The target was an HPr-family phosphocarrier protein from Eubacteriales, and the stretch modelled may be a single domain of it. HPr proteins are best known for relaying phosphate during bacterial sugar uptake. The binder was a nanobody of 112 residues, numbered sequentially along the chain. Structures and outcomes alike were computed, the verdicts coming from how well each predicted interface scored; nothing was measured. Each mutant was compared with the working design and replaced it only when predicted to bind better.

Target sequence: MKIMRIKLNTLNDANSLVKSIDKYNYDIDAVCGRYVIDAKSIMGLLSLGIPKEIFIVIHTNNKDVISKFEEDISKWKVEE

Starting binder sequence: EVQLVESGGGLVQAGGSLRLSCVASGIALFENFTAWYRQPPGNERDWVATIKKYSIIYADSVKGRFTVSRDNAKNTLYLQMNSLEPEDTATYYCWDLLILIWGQGTLVTVSS

The predicted pose of the binder on its target:
Amino acid sequence: MKIMRIKLNTLNDANSLVKSIDKYNYDIDAVCGRYVIDAKSIMGLLSLGIPKEIFIVIHTNNKDVISKFEEDISKWKVEE
Amino acid sequence: EVQLVESGGGLVQAGGSLRLSCVASGIALFENFTAWYRQPPGNERDWVATIKKYSIIYADSVKGRFTVSRDNAKNTLYLQMNSLEPEDTATYYCWDLLILIWGQGTLVTVSS
């Protein structure tokens, strides 16, 4: 499980994020402060208030999946 | 000061059981996202389980053998490990998303 920080600046960013990660058959959480929501839920993401920095987490130990996931979200990634 | 302290590790025979504890001090455990990880000797840390407010997610390798629980009154996470295998040998860590620090862990050694 790898935790990454991303920034969603626009509603289009949130929509594009969901489209990019919806293909993964894993639990993916978006975390903002004390809130934890399903990152595949556009309504969940919008409820956090855009623009927003969030942590995103994919629940797997599969390193190939983690690498692919990190590549897919890289355009929103904030420095480590 | 904020700390996570793991305990309950030890030497156990294959097929045996152990219960690990993780006590948080200086801050309440985050009820919405805590986790167990493990680091096998000479390898990277592996995710074991995530405890969310209303659900628990297990890694496939431990599903059905390990159970997590939380006692909020004691500010403590538990990991019940049953049917232990030599591949479960690792240092076990608890982790809290708000704290973002690692404790020293507790070593579990499973002998055949």

The site on the target combined a nonpolar surface (M1, I3, V31, V36, V57) with acidic residues D27 and D29, basic residues R34 and K63, and a polar loop at H59, T60 and N61. In the starting model, binder F33 (CDR1) lay at the centre, against M1, D29, V31, V36, V57 and H59. Binder K52 (CDR2) formed a salt bridge with D29, T50 hydrogen-bonded to H59, and I57 rested on D27 and H59. In CDR3, W95 met I3 and L97 met V31. Framework residues completed the contact: Y37 against M1, E44 paired with K63, and W47 against M1, H59, T60 and N61, with its backbone hydrogen-bonded to N61.

The first mutant carried N32D, F33E and L98V. N32 had hydrogen-bonded to the backbone of R34, F33 had filled the nonpolar centre, and L98 had grazed G33 and R34. Against the target, this mutant was predicted to perform far worse than the working design. D32 gained a salt bridge with R34, but E33 kept only V36 and a hydrogen bond to H59. Its negative charge near D29 was probably unfavorable.

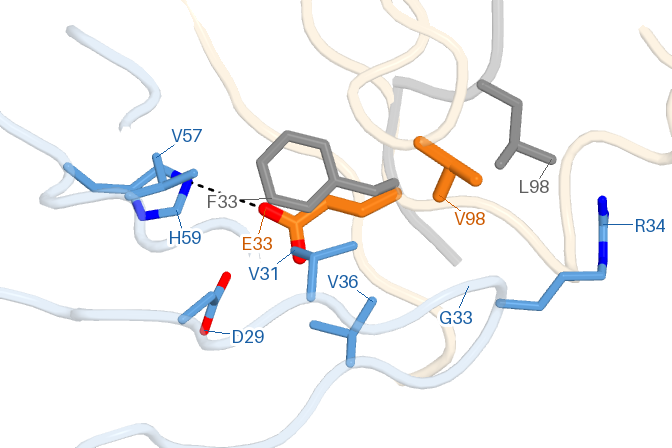
Close-up of F33E and L98V near target residues D29, V31, V36 and H59, with the old side chains gray, the new ones orange and the target's residues blue. Here and below, any dashes link polar atoms that lie close in one sampled model; only those that persist from model to model count as bonds in the text.

The next mutant combined I57S with L97M. I57 had touched D27 and H59, and L97 had touched V31. Scored by prediction, the pair was inconsequential, and the working design stayed as it was. S57 hydrogen-bonded to D27 and still met H59, while M97 reached I3, V31 and F55. New polar and nonpolar contacts may have offset what was lost, including F33's contact with D29.

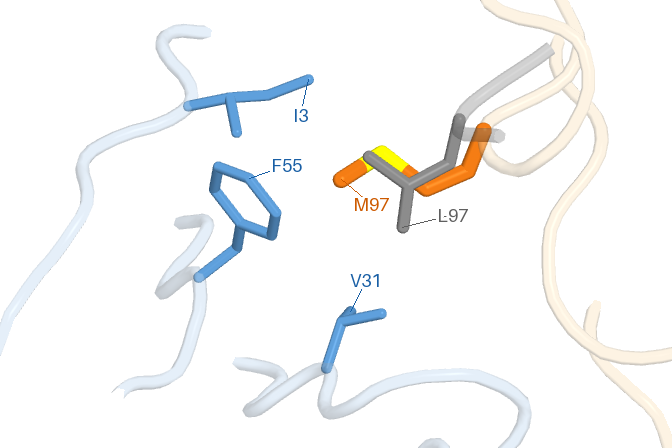
Close-up of L97M beside target residues I3, V31 and F55.

F33N and I57L followed, again on the starting design, altering the central aromatic and the CDR2 residue over D27 and H59. The two replacements left the binder far weaker, by prediction. L57 kept both of its predecessor's contacts, but N33 touched only V36. A small polar side chain was probably a poor substitute for phenylalanine on this nonpolar surface, though the pair was not separated.

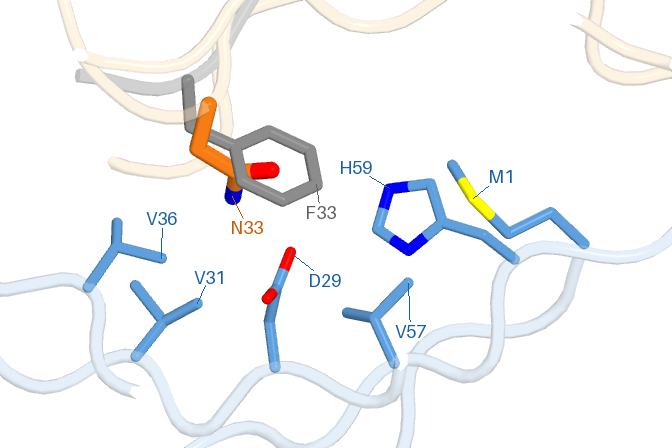
Close-up of F33N near target residues M1, V31, V36, V57 and H59.

The mutant with T50V and L98T altered the residue hydrogen-bonded to H59 and the leucine at the edge of G33 and R34. In this binder, the pair was expected to reduce binding greatly. The model gave no dependable placement, so new contacts could not be read. Valine is close to threonine in size but lacks the hydroxyl, so loss of the bond to H59 is a plausible contributor.

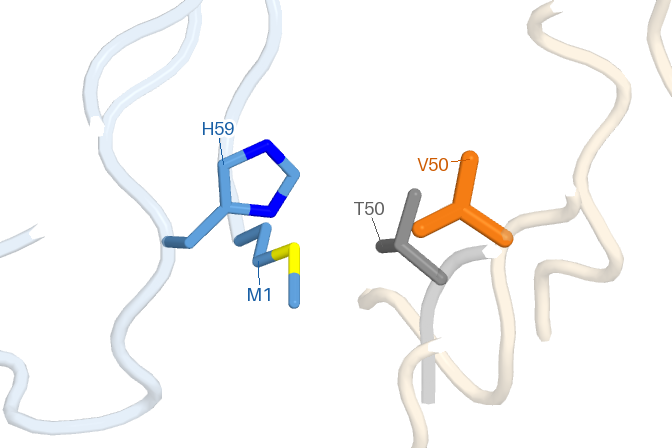
Close-up of T50V near target residues M1 and H59.

Change: F33K with I57Y, at the central aromatic and its CDR2 neighbor. Predicted effect on the binder's hold on the target: much looser. No reliable pose was available for the mutant. A charged lysine in place of F33 would be expected to sit badly among M1, V31, V36 and V57, but the contribution of Y57 remained unknown.

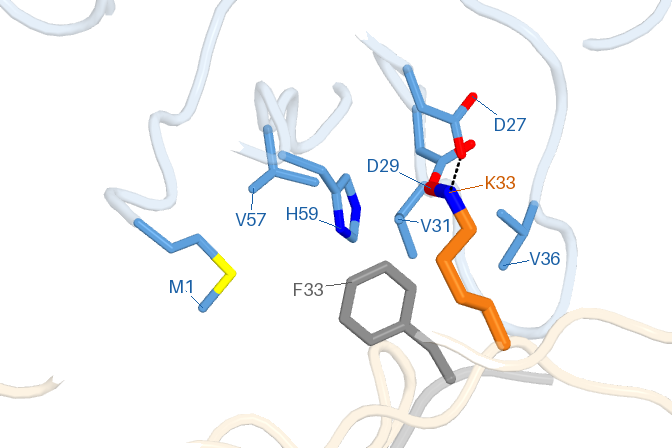
Close-up of F33K near target residues M1, D29, V31, V36 and V57.

K52F, I57W and L98F came together next. K52 had held D29 through charge and packing, I57 had covered D27 and H59, and L98 had made only marginal contact. Against the target, this mutant was predicted to perform worse than the working design. W57 kept the contacts of I57, and F98 gained V31 and R34, but F52 moved to V36. Phenylalanine cannot supply the positive charge that had answered D29, a likely part of the cost.

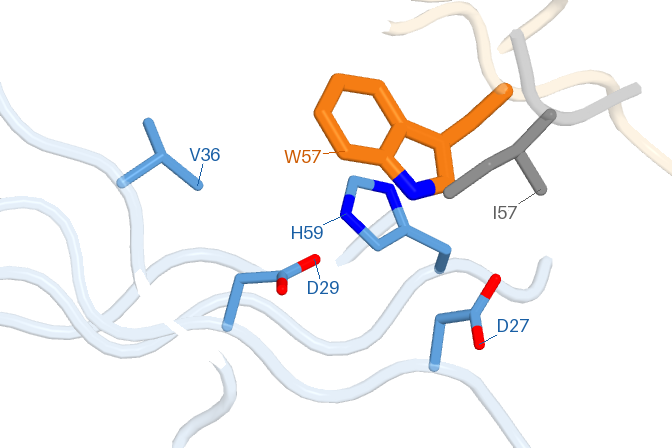
Close-up of I57W near target residues D27, D29, V36 and H59.

Another mutant joined F30V, N32G and K52H. F30 had packed against R34 and V36, N32 had bonded to the backbone of R34, and K52 had paired with D29. Scored by prediction, the set was strongly detrimental. V30 and G32 made no lasting contact, and H52 met V36 rather than D29. With three contacts to the target weakened at once, the loss was unsurprising, but it could not be divided among them.

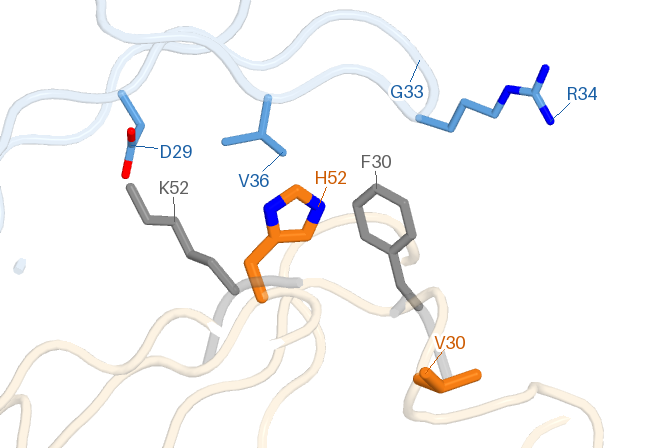
Close-up of K52H and F30V near target residues D29, G33, R34 and V36.

K52E was then paired with I57W, again altering the partner of D29 and the residue over D27 and H59. The mutant was predicted to be a far weaker binder. Its pose was not dependable. Even so, the reversal of charge at position 52 would be expected to turn attraction toward D29 into repulsion; W57 was not tested alone.

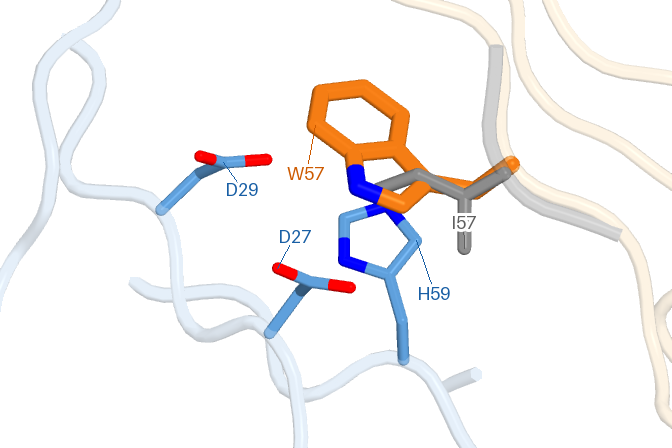
Close-up of I57W, with the mutant laid onto the earlier design's pose, near target residues D27, D29 and H59.

The next mutant carried K52R, S55R and I57S. K52 had paired with D29, S55 had made no steady contact, and I57 had covered D27 and H59. In this binder, the three replacements together were predicted to boost binding greatly, and the mutant became the working design. R52 kept the D29 salt bridge and added V36, R55 paired with D27 and D38, and S57 hydrogen-bonded to D27 while still touching H59. Y54 also gained a hydrogen bond to D29. More positive charge facing an acidic edge probably helped, although no single replacement could be credited.

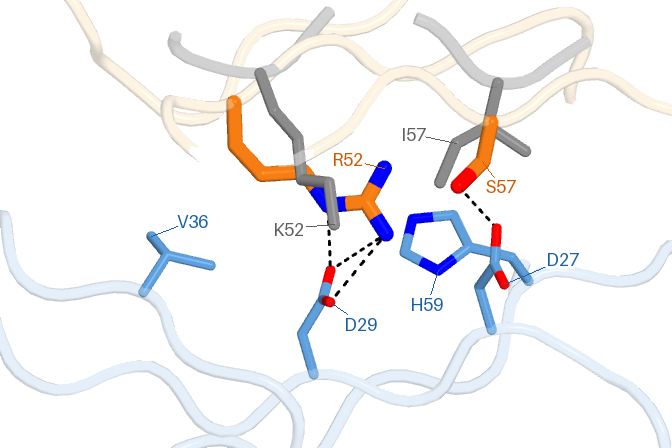
Close-up of K52R and I57S near target residues D27, D29, V36 and H59.

Change: F33S, R55N and S57V, made on the new working design. They affected the central aromatic, the arginine paired with D27 and D38, and the serine bonded to D27. Predicted effect on the binder's hold on the target: much looser. The pose was unreliable. The mutant gave up a large nonpolar side chain and a positive charge together, either of which could have contributed.

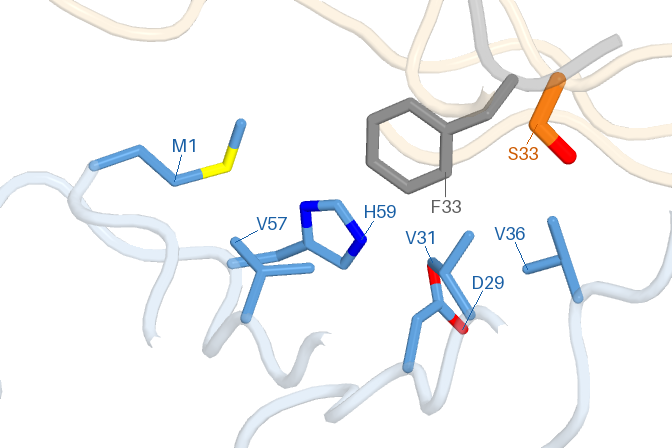
Close-up of F33S near target residues M1, V31, V36, V57 and H59.

N32R and R55G were tested together. N32 now hydrogen-bonded to R34, and R55 held D27 and D38. Against the target, this mutant was predicted to perform on par with the working design, which was retained. R32 placed like charge near R34, and G55 touched nothing steadily. The contacts did not explain why these apparent losses cost so little; F33's renewed contact with D29 may have compensated in part.

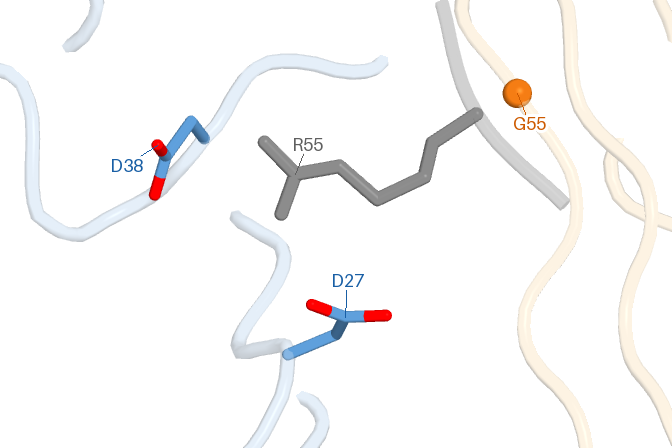
Close-up of R55G near target residues D27 and D38.

E31G and L97M came next. E31 had made no steady contact, and L97 had packed against V31. Scored by prediction, the pair was beneficial, and this mutant became the working design. G31 also touched nothing, while M97 met both I3 and V31. N32 gained V36, and F33 regained D29. The wider nonpolar reach of methionine may have helped, but L97M had earlier been neutral beside I57S, so the gain could not be assigned to it.

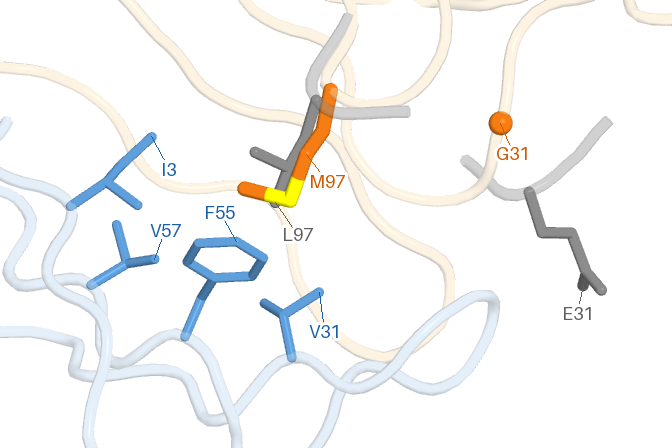
Close-up of L97M and E31G near target residues I3, V31, F55 and V57.

On that design, S57R, W95Y and M97I altered the serine at D27 and H59, the tryptophan on I3, and the methionine on I3 and V31. The mutant was predicted to be a far weaker binder. R57 actually gained salt bridges with D27 and D29 and a hydrogen bond to H59. Y95 kept I3, but I97 lost V31, and F33 lost M1 and V57. Reduced nonpolar contact probably outweighed the added charge pairs.

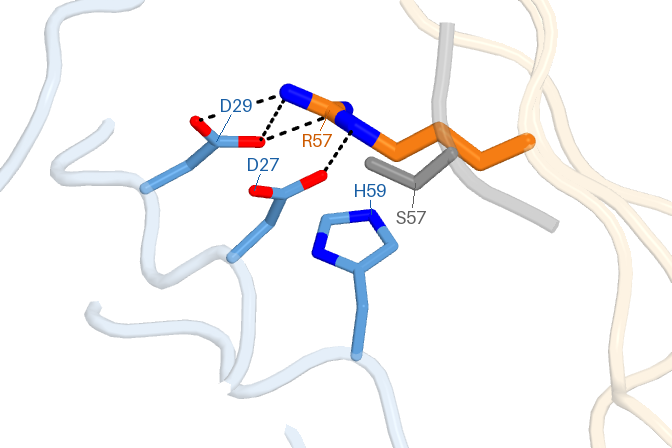
Close-up of S57R near target residues D27, D29 and H59.

F33L, T50Q and Y54T followed. F33 had spanned the nonpolar centre, T50 had bonded to H59, and Y54 had hydrogen-bonded to D29 while packing on V36, I37 and D38. In this binder, the set was expected to reduce binding severely. No trustworthy pose showed the new contacts. Leucine is nonpolar but not aromatic, and threonine is much smaller than tyrosine, so lost coverage is a reasonable inference.

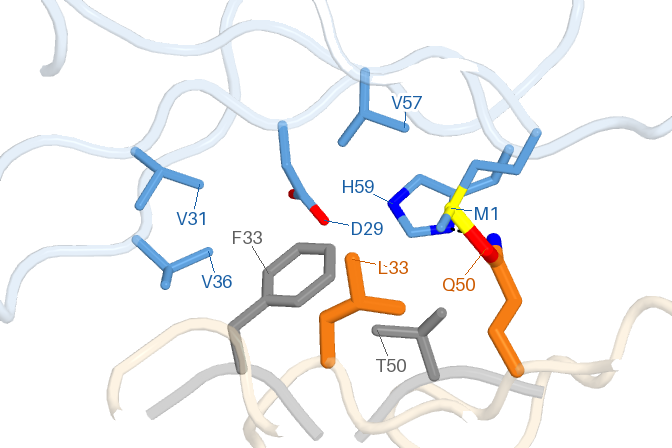
Close-up of F33L and T50Q near target residues M1, V31, V36, V57 and H59.

Change: Y54G with S57G, removing the side chains that had bonded to D29 and D27. Predicted effect on the binder's hold on the target: much looser. The pose was again uncertain, but glycine has no side chain with which to replace either hydrogen bond or Y54's broad packing.

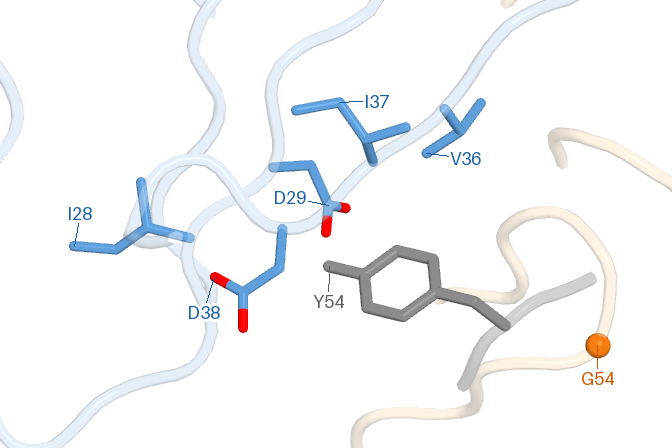
Close-up of Y54G, with the mutant laid onto the earlier design's pose, near target residues I28, D29, V36, I37 and D38.

T50V, R52V and W95V were combined in another mutant. T50 had bonded to H59, R52 had paired with D29 and packed on V36, and W95 had packed on I3. Against the target, this mutant was predicted to perform far worse than the working design. Its placement was not dependable. Valine could provide neither the charge of R52 nor the hydroxyl of T50, and it is much smaller than W95.

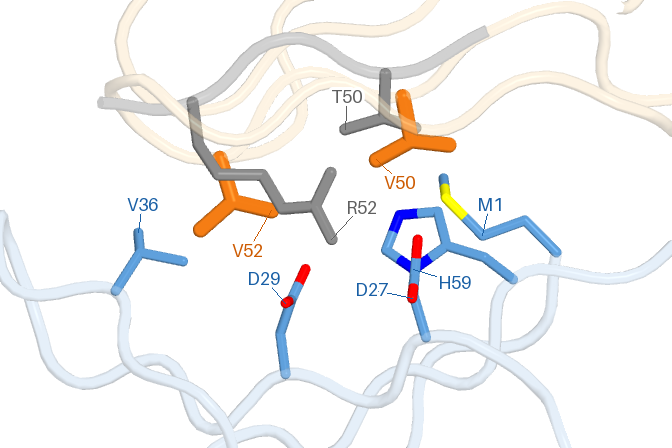
Close-up of R52V and T50V, with the mutant laid onto the earlier design's pose, near target residues D29, V36 and H59.

R55P was paired with A59V. R55 had held D27 and D38 by charge, and A59 had only brushed N61. Scored by prediction, the pair was strongly detrimental. No reliable pose was available. Proline cannot form the lost salt bridges, yet G55 had been tolerated beside R32, so loss of charge alone may not account for the result.

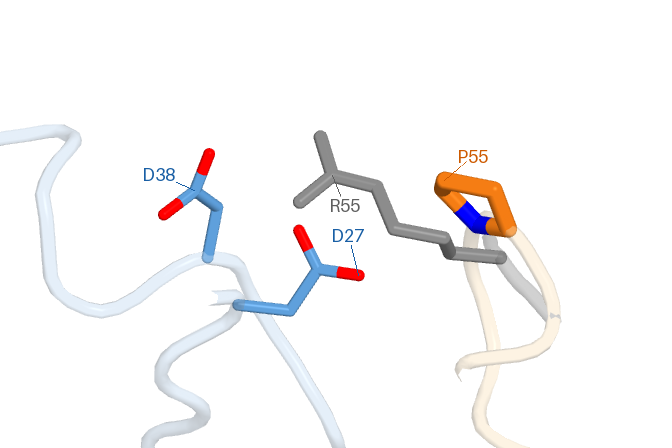
Close-up of R55P, with the mutant laid onto the earlier design's pose, near target residues D27 and D38.

The last mutant carried N32Y, Y54K and R55S. N32 had bonded to the backbone of R34 and touched V36, Y54 had covered D29, V36, I37 and D38, and R55 had paired with D27 and D38. The replacements left the binder far weaker, by prediction. Y32 packed on R34 and R52 gained D27, but K54 and S55 made no steady contact. Loss of Y54's aromatic surface was probably important, though not isolated.

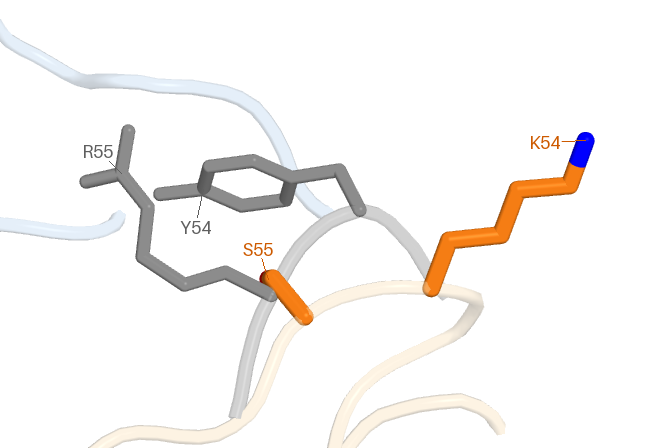
Close-up of Y54K and R55S, with the old binder laid onto the new pose and no target residue close enough to be drawn.

The best design overall was therefore the E31G, L97M mutant built on K52R, S55R and I57S. It was predicted to bind far better than the starting design.

Final binder sequence: EVQLVESGGGLVQAGGSLRLSCVASGIALFGNFTAWYRQPPGNERDWVATIRKYRISYADSVKGRFTVSRDNAKNTLYLQMNSLEPEDTATYYCWDMLILIWGQGTLVTVSS

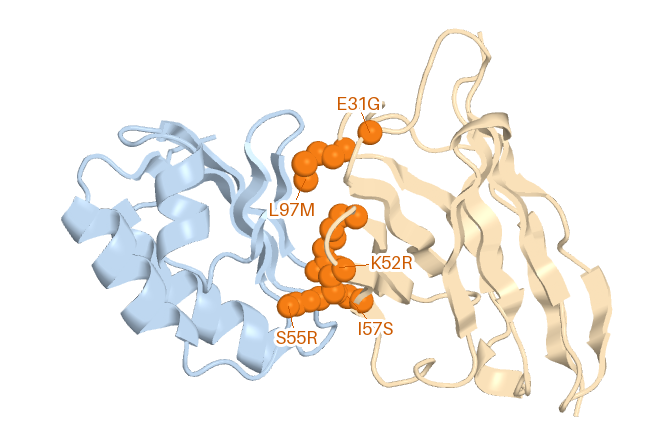
The whole final complex, with the target pale blue, the binder pale orange and the side chains that differ from the start shown as orange spheres.

For this target, the predictions favored a large aromatic at binder position 33, over M1, V31, V36 and V57. Glutamate, asparagine, lysine, serine and leucine there all accompanied large losses, though always beside other replacements. Position 52 favored a positive charge facing D29: arginine appeared in the best design, while phenylalanine, histidine, glutamate and valine appeared only in weaker mutants. Tyrosine at 54 and threonine at 50 were also worth keeping, since every mutant that changed either was predicted far worse.

Other positions called for more caution. Serine at 57 suited D27 and H59, whereas bulkier residues, arginine and glycine there all came in weaker combinations. Arginine at 55 matched D27 and D38, but glycine was tolerated once, so its salt bridges may not be essential. In CDR3, the predictions favored tryptophan at 95 against I3 and a flexible nonpolar residue, leucine or methionine, at 97. Changes at 98 never helped, though none was tested alone. The main things to avoid were negative charge facing D27 and D29, small or polar replacements at the nonpolar centre, and new charge pairs bought at the expense of nonpolar contact.